The target is a Toprim domain-containing protein from Candidatus Woesearchaeota.

Target sequence: MILVPRRTNPKNIPDLDKIINWWKTLKKASLKNIIIVQRKRDSKALLNLRCKNVIYETKPLEDFIEKVYNKQKPVILLYDGTRPGDKAAEKIKSLLQQRKIKVNTRFRKLLYTFKDRTIAGIWKTIKRNAGSIRVQKELPLM

Starting nanobody, numbered sequentially along the chain: QVQLVESGGGLVQAGGSLRLSCAASGSISGALRMGWYRQAPGKQRELVAAIVLESIKRYADSVKGRFTLSRDNAKNTVYLQMNSLKPEDTAVYYCNVRRSGDYWGQGTQVTVSS

Predicted starting complex, target first:
Amino acid sequence: MILVPRRTNPKNIPDLDKIINWWKTLKKASLKNIIIVQRKRDSKALLNLRCKNVIYETKPLEDFIEKVYNKQKPVILLYDGTRPGDKAAEKIKSLLQQRKIKVNTRFRKLLYTFKDRTIAGIWKTIKRNAGSIRVQKELPLM
Amino acid sequence: QVQLVESGGGLVQAGGSLRLSCAASGSISGALRMGWYRQAPGKQRELVAAIVLESIKRYADSVKGRFTLSRDNAKNTVYLQMNSLKPEDTAVYYCNVRRSGDYWGQGTQVTVSS
């Protein structure tokens, strides 16, 4: 009797509640931390999600690290949960730690529990599930 | 799982005011959208007012300046203050909360007589 091995890797679709909890916690943390992302479009995604203190990596890296150092705040490092994102994140983390900057990677590690592991993809998911209401500035300001 | 109970509807003369309340049985923290829709007889349900991503307020053009959306986080309650009411505002008003699910109240009737 020959048995075909079963795939033991069930499809893990990120629960929208998990993504919402990640977002709420990140938004609160952004009040006291600098969030570093890799690309400008990722910073725009987090700003649309109402996060504060978001910056994106710029060249040359030494100048960028100096700017981060001068802000005197801990860092949340939030690059995509992809192979290129892993490599870029480790490089930036090493440079920040050489300057004794506190680096939090927990939010990035949680990306691996989601179906779409990119910052832009998480924004797209949240935007789609906010309904037909276009996300925009408050009207009117109070 | 969230249950929504609307209150505050009724009959009012044109130019009058009403305040609708929507009490949620569970936390509304982290809702992607919460607010009010309305449906008049023979018409499709339409957005009246919503809070999106916990901070962005959006109003239908027909109610801007007359209606005000607010919330009381301690009471898990969303309010719609309706001023300068017009007969065209006559409808059933529904509370809505979007999280991982999409939750609706039973609706409350608002009737504005001329």
């Amino acid at each position: 009797m020959i048995l075909v091995p079963r795939r033991t890797n069930p499809k893990n679709i990120p629960d929208l509640d998990k993504i919402i909890n990640w977002w709420k916690t990140l938004k609160k943390a952004s009040l006291k931390n600098i969030i570093i992302v890799q690309r400008k479009r990722d910073s725009k995604a987090l700003l649309n999600l109402r996060c504060k203190n978001v910056i994106y990596e710029t060249k040359p890296l030494e100048d960028f690290i100096e700017k981060v150092y001068n802000k005197q705040k801990p860092v949340i490092l939030l690059y995509d949960g992809t192979r290129p994102g892993d490599k870029a994140a480790e490089k930036i983390k090493s440079l920040l730690q050489q300057r004794k900057i506190k680096v939090n990677t927990r939010f990035r590690k949680l990306l691996y529990t989601f179906k779409d592991r990119t910052i832009a993809g998480i924004w797209k998911t949240i935007k789609r599930n906010a309904g037909s209401i276009r996300v925009q500035k408050e009207l009117p300001l109070m | 799982q969230v249950q929504l109970v609307e209150s505050g509807g009724g009959l009012v003369q044109a130019g009058g005011s009403l305040r609708l309340s929507c009490a949620a049985s569970g936390s509304i923290s982290g809702a992607l959208r919460m607010g009010w829709y309305r449906q008049a007889p023979g018409k499709q349900r339409e957005l009246v007012a919503a809070i999106v991503l916990e901070s962005i307020k959006r109003y239908a053009d027909s109610v801007k300046g007359r209606f005000t959306l607010s919330r009381d986080n301690a009471k898990n309650t969303v309010y719609l203050q309706m001023n300068s009411l017009k007969p065209e505002d006559t409808a059933v008003y529904y509370c809505n909360v979007r999280r991982s699910g999409d939750y609706w109240g039973q609706g409350t009737q608002v009737t504005v007589s001329s």

All structures and binding outcomes here come from computation, not from experimental measurement.

## Variant 1

Q: In the nanobody, L32 (CDR1) rests against target I20, W23, N129 and A130, and S55 (CDR2) grazes R50. What do L32R and S55G do?

A: Predicted affinity decreases sharply, and no reliable pose emerges. A charged arginine probably suits this largely nonpolar patch poorly, though glycine may also loosen CDR2.

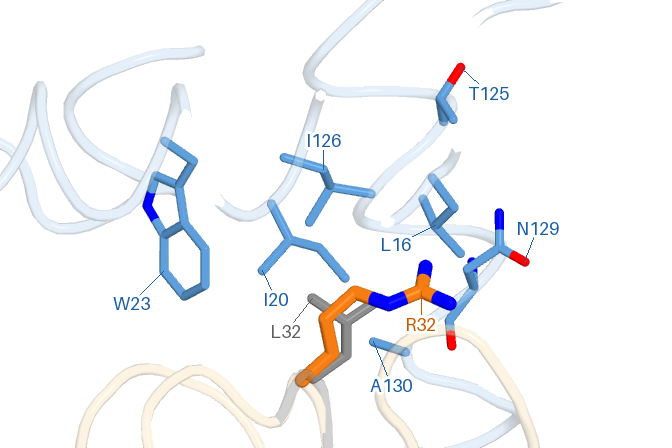
L32R near target I20, W23 and A130, with the old side chain gray, the new one orange and target residues blue. Throughout, dashed lines are the polar contacts of just the one model drawn; the text follows the consensus of the predictions, so the two can differ.

## Variant 2

Q: S29 hydrogen-bonds to target K24, E54 lies against W23 and forms a salt bridge with K27, and K57 brushes M142. How do S29L, E54F and K57T fare?

A: The variant is a much poorer predicted binder, with no dependable placement. Removing polar partners for the target's lysines is a plausible cause.

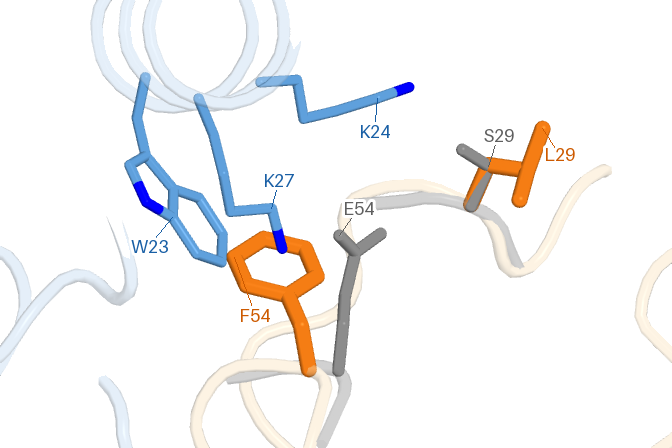
E54F and S29L with target W23, K24 and K27.

## Variant 3

Q: G30 only skims target I20, W23 and K24, while S100 (CDR3) hydrogen-bonds to D17. What follows from G30L and S100N?

A: Predicted affinity increases, making this the best design so far. In a shifted pose, L30 contacts target D17, I20 and N21, and N100 forms a backbone-to-backbone hydrogen bond with I13. Added burial and backbone pairing may both contribute.

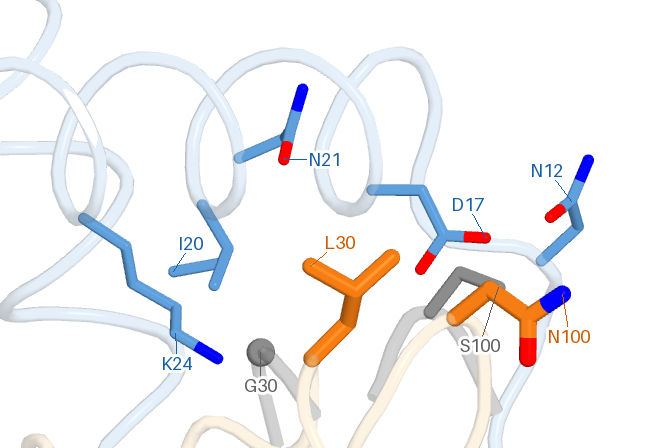
S100N and G30L with target D17, I20 and N21.

## Variant 4

Q: L30 now sits against target D17, I20 and N21, and G101 lightly touches P10, K11 and I13. What about L30G with G101R?

A: This variant is predicted to bind more weakly and is dropped. The pose moves, G30 scarcely reaches the target, and R101 finds no lasting partner. Position 30 seems to benefit from a side chain, although arginine near target K11 could also be unfavorable.

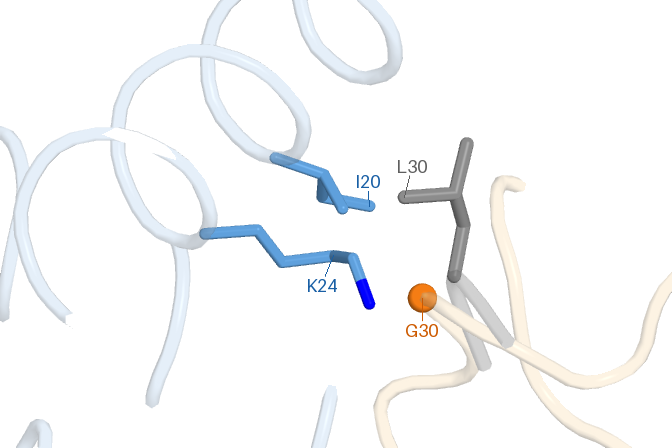
L30G beside target I20 and K24.

## Variant 5

Q: I56 leans on target R50, and G101 has only faint contacts with P10, K11 and I13. How do I56M and G101Q compare?

A: They give a better predicted binder, and both are kept. M56 stays against target R50, while Q101 grazes N9. As the pose adjusts, binder S55 and the L53 backbone gain hydrogen bonds to R50, which may explain the improvement.

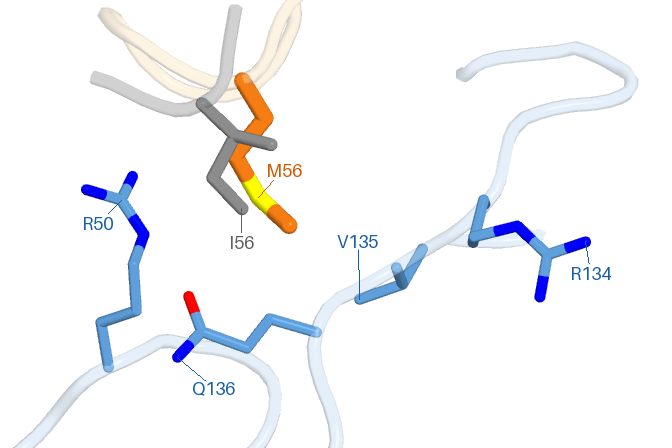
I56M with target R50, R134 and V135.

## Variant 6

Q: S55 hydrogen-bonds to target R50, K57 has no persistent contact, and D102 brushes N9 and K11. What happens with S55T, K57Q and D102V?

A: The variant is predicted to bind more tightly and becomes the best design so far. The new side chains hardly touch the target, so the benefit is probably indirect. The binder resettles, bringing L32 against target I126, and R98 against L16 with a hydrogen bond to the K11 backbone.

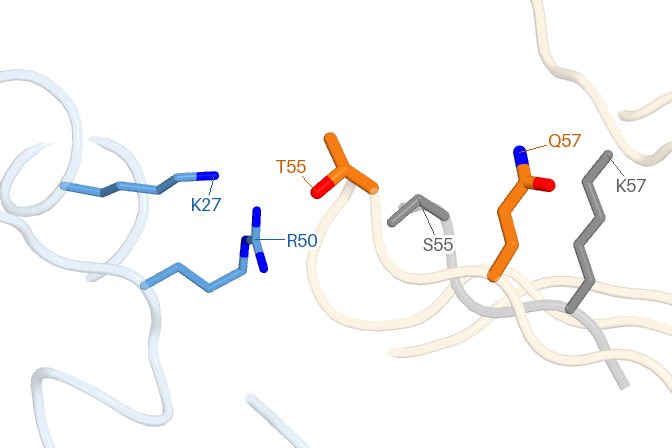
S55T and K57Q near target K27 and R50.

## Variant 7

Q: S29 bonds through its backbone to target K24, R33 bonds to the N129 backbone, and N100 hydrogen-bonds with the backbone of I13, P14, L16 and D17. What do S29G, R33L and N100F do?

A: Predicted affinity decreases greatly, leaving no trustworthy pose. Leucine and phenylalanine side chains cannot form hydrogen bonds like those they replace, a likely reason.

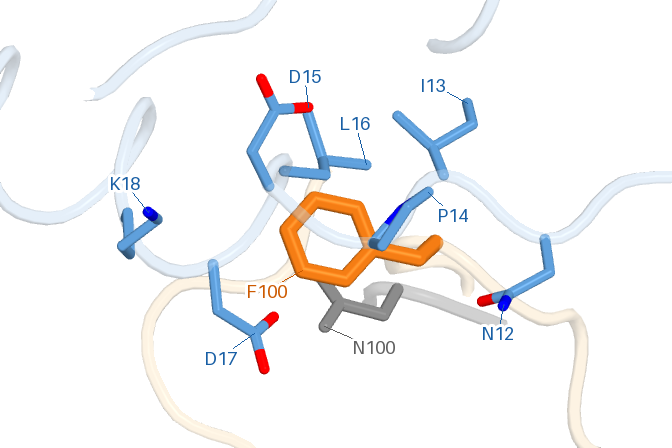
N100F beside target residues N12 through K18.

## Variant 8

Q: R58 makes no regular target contact, while N100 nestles against target I13, P14 and D17. How do R58S and N100Y fare?

A: The result is a far poorer predicted binder. Y100 still touches target I13 and D17, but the hydrogen bonds disappear and the pose shifts. An aromatic ring is probably too bulky for the site the small amide occupies.

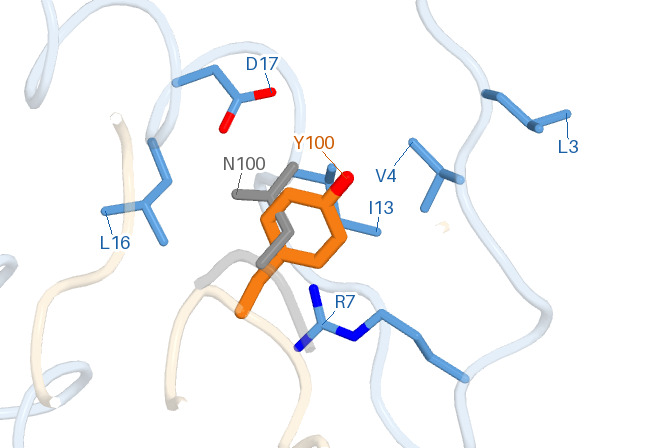
N100Y with target I13, L16 and D17.

## Variant 9

Q: L32 fits among target L16, I20, I126, N129 and A130, while Y103 has no consistent contact. What comes of L32Y and Y103W?

A: The variant is predicted to bind far more weakly, and its placement is uncertain. Tyrosine may overfill the space around position 32, though tryptophan could contribute.

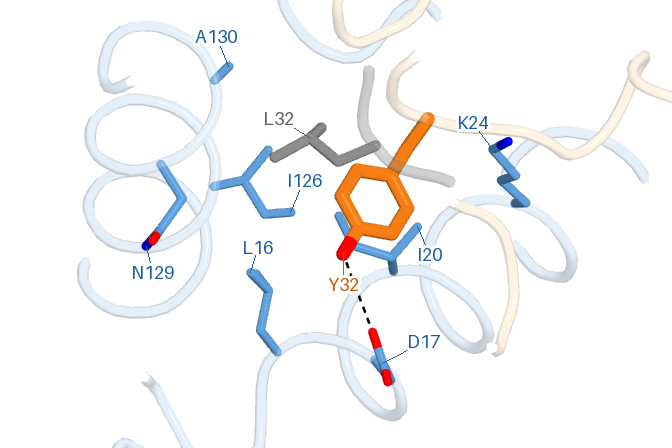
L32Y among target L16, I20, I126 and A130.

## Variant 10

Q: L53 contacts target W23, L49 and I126, while R98 lies on L16 and hydrogen-bonds to N129 and the K11 backbone. What about L53V with R98N?

A: A large decrease in predicted affinity follows, without a credible pose. Both side chains are shorter and may no longer reach their partners.

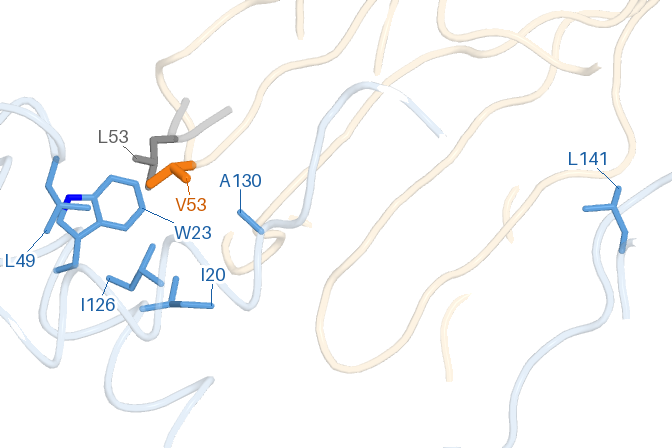
L53V with target W23, L49 and I126.

## Variant 11

Q: R33 bonds to the target's N129 backbone, L53 meets W23, L49 and I126, and Y103 holds no stable contact. What do R33K, L53P and Y103F change?

A: This is a much poorer predicted binder. K33 rests on target A130 without the hydrogen bond, P53 merely grazes K27, and binder E54 loses its packing against W23 and K24. Proline probably removes hydrophobic contact and distorts CDR2.

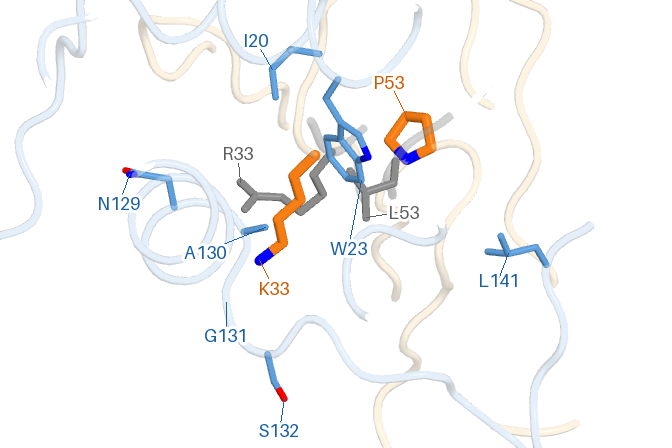
L53P and R33K with target W23, N129 and A130.

## Variant 12

Q: L30 touches target N21, M56 lies against R50 and M142, and Y103 has no settled partner. How do L30I, M56T and Y103F compare?

A: Predicted affinity decreases steeply. I30 contacts target D17 and I20, and T56 trades its packing for a hydrogen bond to R50. Binder L53 also leaves target L49 and I126, so lost nonpolar contact around CDR2 may outweigh the new bond.

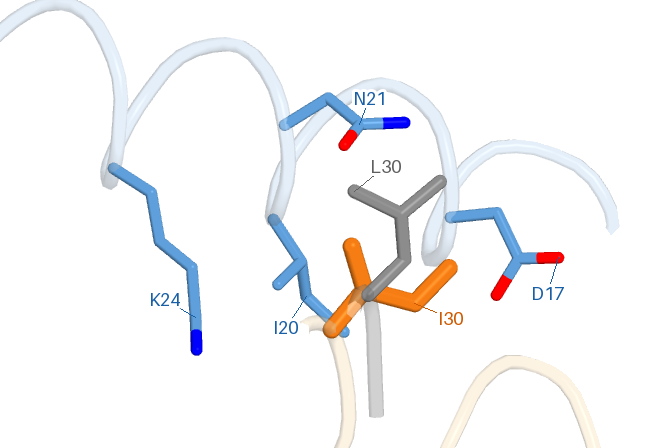
L30I with target D17, I20 and N21.

## Variant 13

Q: Y59 has no sustained target contact, and Q101 rests on target N12. What follows from Y59K and Q101W?

A: The variant is predicted to bind much more weakly. W101 contacts target K11 and hydrogen-bonds to N12, but binder L53 loses L49 and I126, and N100 no longer packs against I13. The ring may displace the binder, or Y59K may unsettle its fold.

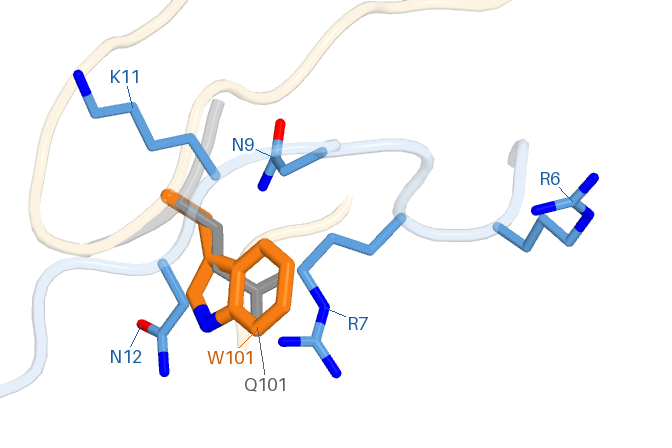
Q101W with target K11 and N12.

## Variant 14

Q: L32 and L53 together cover target L16, I20, W23, L49, I126, N129 and A130. What happens with L32V and L53Q?

A: They make a far poorer predicted binder with no convincing pose. Smaller valine and polar glutamine probably complement this hydrophobic surface less well.

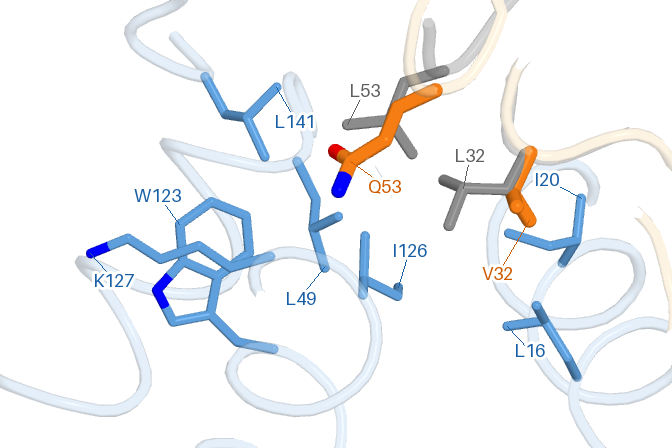
L32V and L53Q with target L16, I20, L49 and I126.

## Variant 15

Q: V52 just brushes target A130, and R98 engages K11, L16 and N129. How do V52Y and R98E fare?

A: Predicted affinity decreases by a wide margin, and the pose is unresolved. Glutamate cannot donate arginine's hydrogen bonds, and tyrosine may crowd the interface.

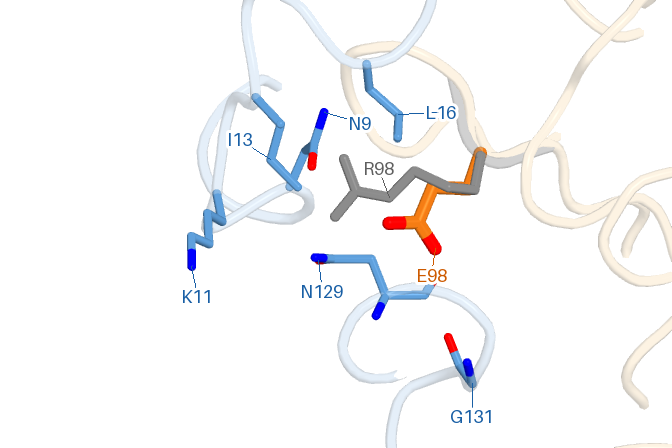
R98E with target K11, L16 and N129.

## Variant 16

Q: L30 sits against target N21, and Y103 lacks a steady contact. What do L30V and Y103S do?

A: Predicted affinity is essentially unchanged, and the best design so far stands. The pose shifts, with V30 touching target D17 and S103 still unengaged. Both positions appear to tolerate these smaller side chains.

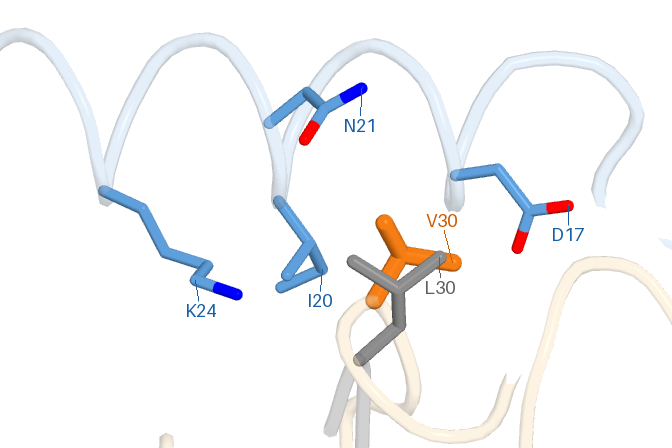
L30V with target D17, I20 and N21.

## What the target wants

Variant 6 is the best overall, a far better predicted binder than the starting nanobody. It carries G30L, S55T, I56M, K57Q, S100N, G101Q and D102V.

Final sequence: QVQLVESGGGLVQAGGSLRLSCAASGSISLALRMGWYRQAPGKQRELVAAIVLETMQRYADSVKGRFTLSRDNAKNTVYLQMNSLKPEDTAVYYCNVRRNQVYWGQGTQVTVSS

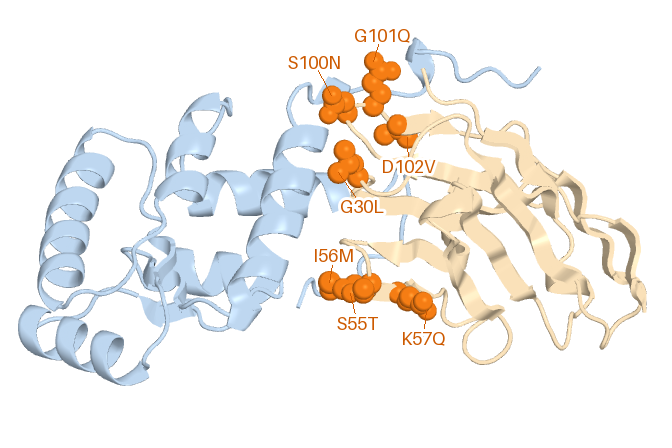
The final complex, with the target pale blue, the binder pale orange and substituted side chains as orange spheres.

Because substitutions come in groups, single-position preferences are inferences. The predictions favor leucines at binder positions 32 and 53, covering target L16, I20, W23, L49 and I126. Leucine or valine suits position 30, and methionine at 56 reaches target R50 and M142.

Around this core, they favor specific polar partners. Binder N100 supplies a small amide for the target backbone from I13 to D17, while R33 and R98 hydrogen-bond to N129, with R98 also reaching K11. Binder R99 pairs with target D17, and E54 with K24 and K27.

The predictions argue against resizing or adding polarity to the core leucines, placing aromatic rings at 100, shortening or reversing the charge of R98, and gaining peripheral contacts at the expense of L53's packing.